Minibinder design against EspG from Lentzea

An arginine on a strand marks this site on the ESX secretion-associated protein EspG from Lentzea. More arginines lie on neighboring strands, beside a largely hydrophobic loop.

Target sequence, possibly one domain of the protein: MRAVLSPAAYRSAWEKLELGAMPIVLYVEEPGEPEELAEHMQGNELDPWLAAAFKLIATPPLSIDLRLGYGSTSVRALATSNVLAVLTRDAMTIREIDDPIDALVGLLPDAPGELRAQFGAAVVDAGGRRQRAADVVDWSSNDGVTQEALKARIGSMVDTIRSIVEK

Starting minibinder, 74 residues: MSRSVSLRGLTEEQKEELVDYLSRRLSQQGYSVDRDDVRDFVERAVFDAEEEGNEEEIDLDSLVRAYKKWRKLD

Structure prediction before any mutation:
Amino acid sequence: MRAVLSPAAYRSAWEKLELGAMPIVLYVEEPGEPEELAEHMQGNELDPWLAAAFKLIATPPLSIDLRLGYGSTSVRALATSNVLAVLTRDAMTIREIDDPIDALVGLLPDAPGELRAQFGAAVVDAGGRRQRAADVVDWSSNDGVTQEALKARIGSMVDTIRSIVEK
Amino acid sequence: MSRSVSLRGLTEEQKEELVDYLSRRLSQQGYSVDRDDVRDFVERAVFDAEEEGNEEEIDLDSLVRAYKKWRKLD
């Protein structure tokens, strides 16, 4: 399952679902016109899969987020265990995924030159409190960190946070 | 009267000072403040300033207003 919305339509869908504040990484300030949602509607309601995906993104038990910038490219993403949301200047793309770490690392360009990336991870503990850690990577493609090293680094961060929540 | 800062080149300590300032200002206005939300907001603002190469100082009252808009306060 996958959907593509304009950023403004994404904001409008979020408001229609009354989900409160957007995740900061996926924040879009201005809503769109109602007709921009028409292709995502079933009758008077948003497509059920899309509504469920946004609800999960609003309060995920586990999330990994990414801010990525290189050249004029700006990518913001949030992954849960089974859903990835990717926000660019042109689109919000939401799709099902198997592995959040693979999905997010897969957003990195093959040969980026200089880039700046920030990864964050969050888990909700038994008391409902959010435990978050973040890391910032300045990466040069010439001598940069491999995708496997990044996956391991993110995986270690997630394991640490889960350990805190489970104890 | 308002205070302004550049968001580029902030150390981790300086980012925490900004988090403290925003948290204090929001509390003084009567809002319940989740410090993790304020930190997330500051990290976003700092990252965006670095990504854009924006050296201009930003009005701290404008940051408070932007945070409130994001959190749907007021």

That arginine is the target's Arg67, which faces binder helix 2, while helix 3 meets the target loop around Ile24. All structures are modeled, and every verdict on binding is a prediction from them, not a measurement. Each candidate carries substitutions in the binder and is compared with the parent, the best design so far.

Candidate 1. The substitution p.Arg71Phe ranks far worse than the parent and is dropped. In helix 3, Arg71 rests against the target's Ala21. With phenylalanine the binder has no reliably modeled placement, so there are no new contacts to explain the loss.

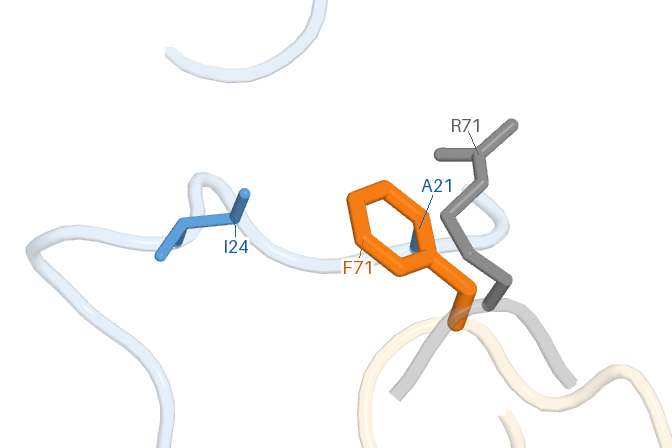
p.Arg71Phe near target Ala21 and Ile24, with the old side chain gray, the new one orange and target residues blue. Only one of the repeated predictions is pictured each time, with dashes for its possible hydrogen bonds; a bond that most other predictions lack is treated as absent in the text.

Candidate 2. In helix 2, p.Arg44His is predicted to strengthen binding. Arg44 packs against target Ile24 and Arg67, putting positive charges close together. Histidine keeps the packing and forms hydrogen bonds with Arg67, including one involving the backbone. Replacing repulsion with a mostly neutral, polar ring probably accounts for the gain. This becomes the parent.

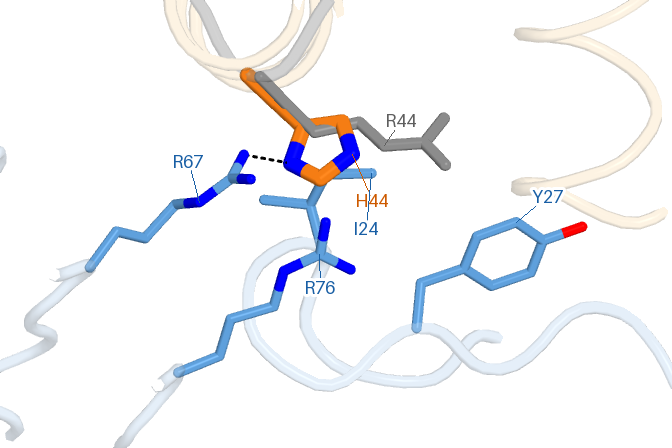
p.Arg44His with target Ile24, Tyr27, Arg67 and Arg76.

Candidate 3. The predicted effect of p.Phe47Trp is large and positive. Phe47, in helix 2, lies against target Arg67, Arg116, Ala117 and Gln118, and the larger indole also reaches Leu68. Binder His44 loses its hydrogen bonds to Arg67, and Glu51 leaves target Gly69, but fuller coverage of the strands appears to outweigh this. Trp47 is carried forward.

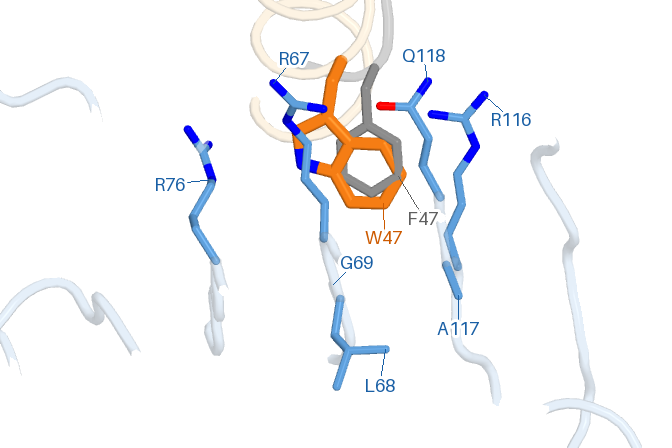
p.Phe47Trp among target Arg67, Leu68, Gly69, Arg116, Ala117 and Gln118.

Candidate 4. With p.Arg3Asp the ranking is essentially unchanged, and the parent stays. Neither side chain at this loop position makes lasting contact with the target, which may be why reversing the charge matters so little.

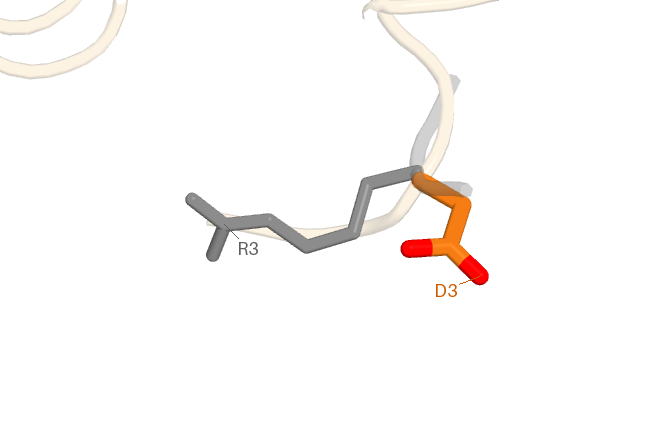
p.Arg3Asp, with no target residue near enough to draw.

Candidate 5. In helix 2, p.Glu51Thr ranks level with the parent and is not kept. Glu51 packs and hydrogen-bonds with target Ser74 and forms a salt bridge with Arg76, whereas the shorter threonine only grazes Arg116. Binder Glu50 gains a salt bridge to Arg116, possibly making up the difference.

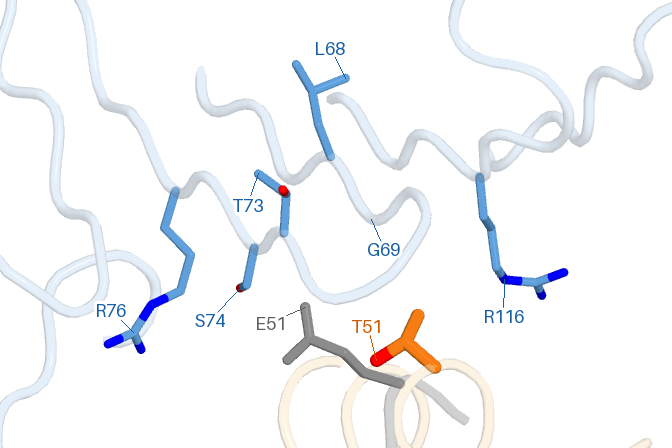
p.Glu51Thr near target Ser74, Arg76 and Arg116.

Candidate 6. Together, p.Phe41Glu and p.His44Asn have a neutral predicted effect, leaving the parent in place. Position 41 in helix 2 only brushes target Ile24, before and after. Asn44 packs against Ile24 as histidine does and adds hydrogen bonds to Arg67 and Arg76, while binder Asp40 loses its salt bridge to Arg132. Gains and losses may cancel, but the substitutions cannot be judged separately.

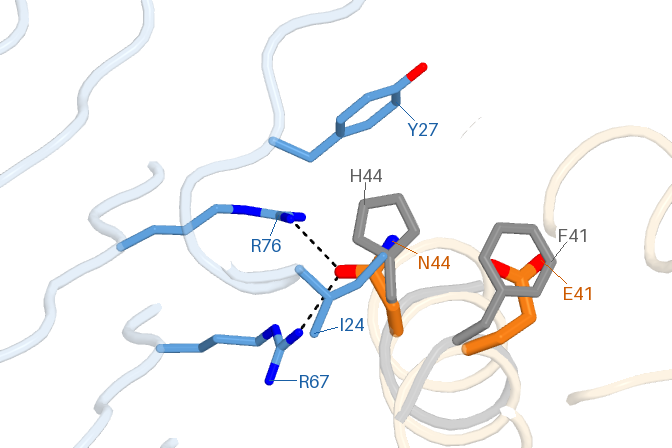
p.His44Asn and p.Phe41Glu with target Ile24, Tyr27, Arg67 and Arg76.

Candidate 7. The pair p.Lys69Asn and p.Lys72Ser ranks about the same as the parent and is set aside. Lys69, in helix 3, packs and pairs its charge with target Glu29, while Asn69 just skims Tyr27. Lys72, in the loop beyond, lies against Gly20 and hydrogen-bonds to its backbone, while serine has no steady partner. These lysine contacts seem to contribute little.

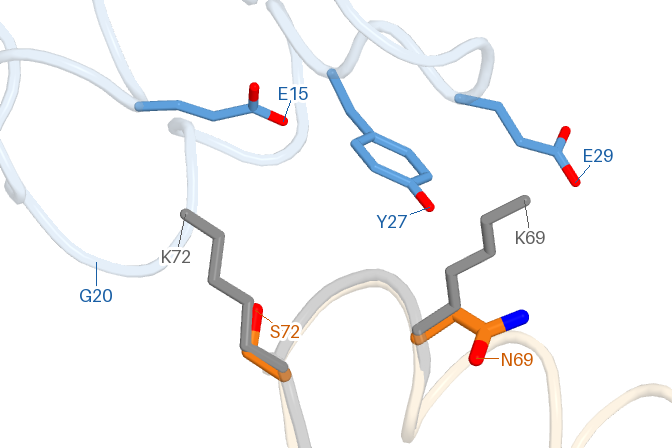
p.Lys69Asn and p.Lys72Ser near target Glu15, Gly20, Tyr27 and Glu29.

Candidate 8. No change in binding is predicted for p.Lys72Arg, so lysine remains. Arginine still packs against target Gly20 but gives up the backbone hydrogen bond. It gains a salt bridge to Glu15 while approaching the positive Arg11, plausibly an even trade.

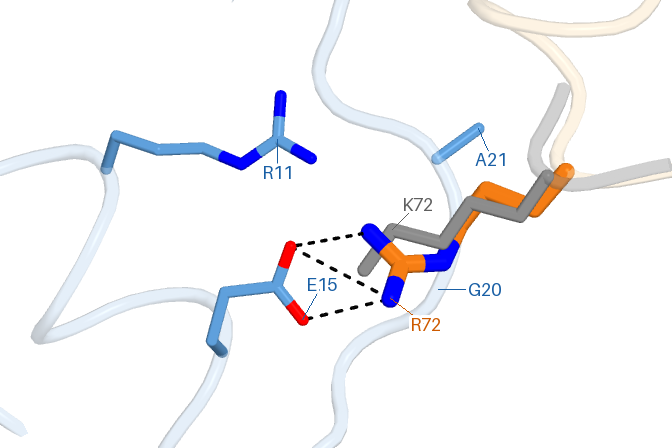
p.Lys72Arg with target Arg11, Glu15, Gly20 and Ala21.

Candidate 9. In helix 2, p.Asp36Ala leaves the ranking about where it is and is not adopted. Asp36 has only glancing contact with target Arg129 and Arg130, and alanine has no persistent contact. The acid is apparently too peripheral to be missed.

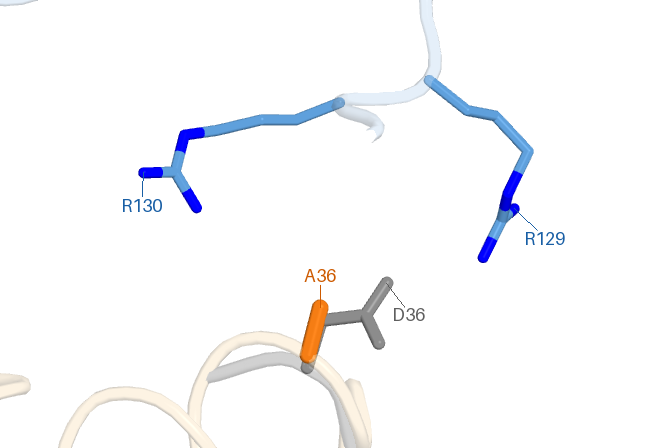
p.Asp36Ala near target Arg129 and Arg130.

Candidate 10. The substitution p.Phe41Asp is predicted to destabilize the complex greatly and is discarded. Both residues merely graze target Ile24, so the direct contact explains little. Elsewhere, binder Asp40, Glu43 and Glu51 lose salt bridges to Arg130, Arg132 and Arg76, respectively. Asp40 gains packing on Arg132, and His44 gains packing on Val25 and a hydrogen bond to Arg67. Glutamate at 41 is tolerated alongside Asn44 in candidate 6, so charge alone is an unlikely cause. Aspartate, a poorer helix former, may unsettle helix 2.

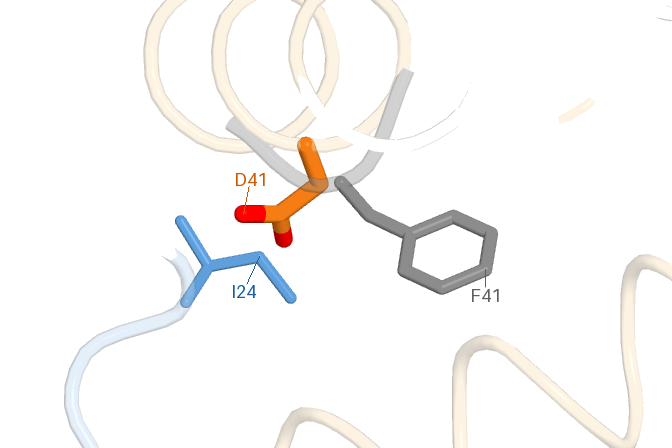
p.Phe41Asp beside target Ile24.

Candidate 11. Combining p.Glu43Tyr and p.Glu50Asp in helix 2 is predicted to stabilize the complex. Position 43 exchanges a salt bridge with target Arg132 for aromatic packing on Val136, and position 50 goes from packing against Arg116 to a salt bridge with it. Binder Asp36 now touches Arg132, and His44 packs on Val25 and hydrogen-bonds to Arg67. Salt bridges are lost from Asp40 to Arg130 and from Asp48 and Glu51 to Arg76. The new hydrophobic contact and the new ion pair could each help, and neither is tested alone. Both substitutions enter the parent.

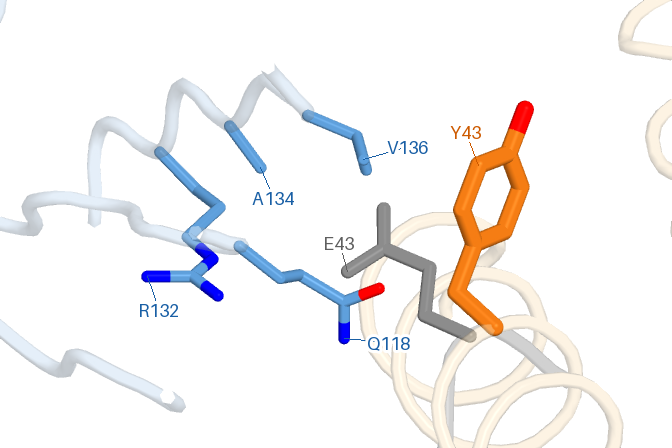
p.Glu43Tyr with target Gln118, Arg132, Ala134 and Val136.

Candidate 12. The predicted effect of p.Asp37Leu is negligible, and the parent stands. Either residue at this helix 2 position only brushes target Arg130, likely too little contact for charge or hydrophobicity to count.

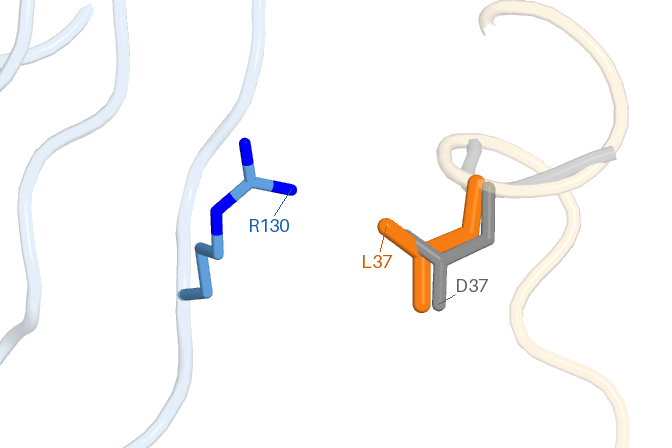
p.Asp37Leu near target Arg130.

Candidate 13. Together, p.Asp40Lys and p.His44Trp are predicted to weaken binding sharply, and neither is retained. Asp40, in helix 2, forms a salt bridge with target Arg132. Lysine instead packs against Ile24 and pairs with Asp65, while binder Asp34 and Asp37 take up Arg132. Trp44 lies against Ile24 and Tyr27, giving up histidine's packing on Val25 and Arg67 and its hydrogen bonds to Arg67 and Gln118. Charge reversal, added bulk or both may displace the helix.

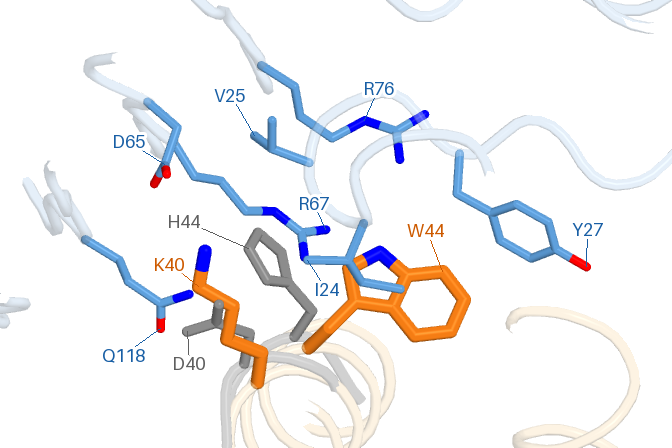
p.His44Trp and p.Asp40Lys with target Ile24, Val25, Tyr27, Asp65, Arg67 and Gln118.

Candidate 14. The design with p.Asp40Glu and p.Lys72Ile ranks worse, so the parent is kept. The longer Glu40 forms salt bridges with target Arg130 and Arg132 and packs against Ile24 and Arg132, but comes near the negative Asp65. Binder Asp36 loses contact with Arg132. Ile72 has no steady partner, whereas this parent's Lys72 engages Glu15 and Gly20. Losing the contacts at 72 is tolerated in candidate 7, which hints at repulsion at 40, though isoleucine may carry its own cost.

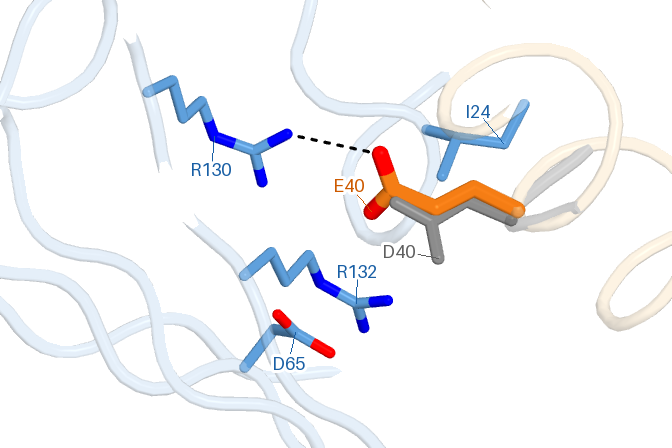
p.Asp40Glu with target Ile24, Asp65, Arg130 and Arg132.

Candidate 15. With p.Asp36Glu, predicted binding holds steady, and aspartate stays. Both acids pack against target Arg132, so the extra length seems to add nothing.

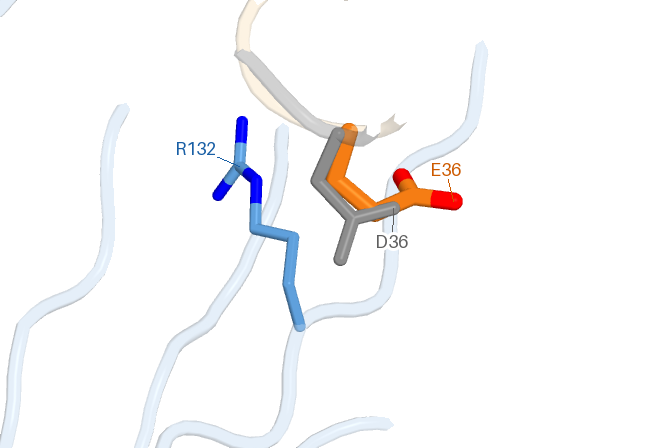
p.Asp36Glu beside target Arg132.

The best design overall is candidate 11, which carries p.Glu43Tyr, p.Arg44His, p.Phe47Trp and p.Glu50Asp. It ranks far better than the start, and its interface is modeled with confidence.

Final sequence: MSRSVSLRGLTEEQKEELVDYLSRRLSQQGYSVDRDDVRDFVYHAVWDADEEGNEEEIDLDSLVRAYKKWRKLD

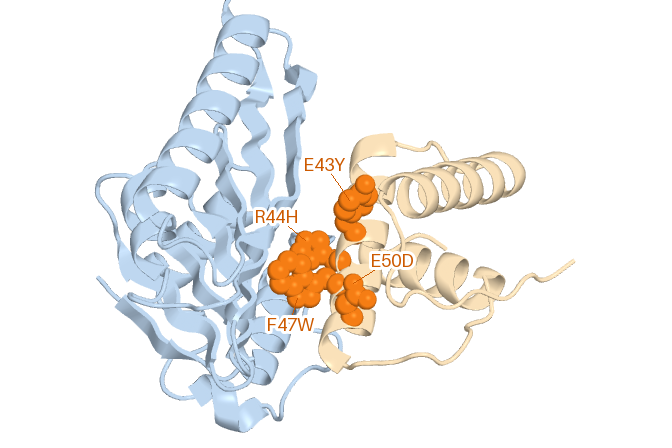
The final complex, with the target pale blue, the binder pale orange and side chains that differ from the start as orange spheres.

The predictions favor a binder whose helix 2 lays aromatic rings across the target's strands and offers acids to the surrounding arginines. Tryptophan at binder position 47 gives the largest predicted gain, covering target Arg67, Leu68 and Arg116 through Gln118. Position 44 suits a modest, uncharged hydrogen-bonding side chain such as histidine. Tyr43 on target Val136 and Asp50 at Arg116 are favored as a pair. Binder Asp40 pairs with Arg132, and Asp48 and Glu51 with Arg67, although threonine is tolerated at 51.

At the target loop, binder Trp70 packs against Ile24 and Tyr27 and hydrogen-bonds to the Met22 backbone, but its importance is untested. Binder positions 3, 36, 37, 69 and 72 accept some variation without gain. The predictions argue against arginine at 44 facing target Arg67, phenylalanine at 71 and aspartate at 41, and against combining Lys40 with Trp44 or Glu40 with Ile72.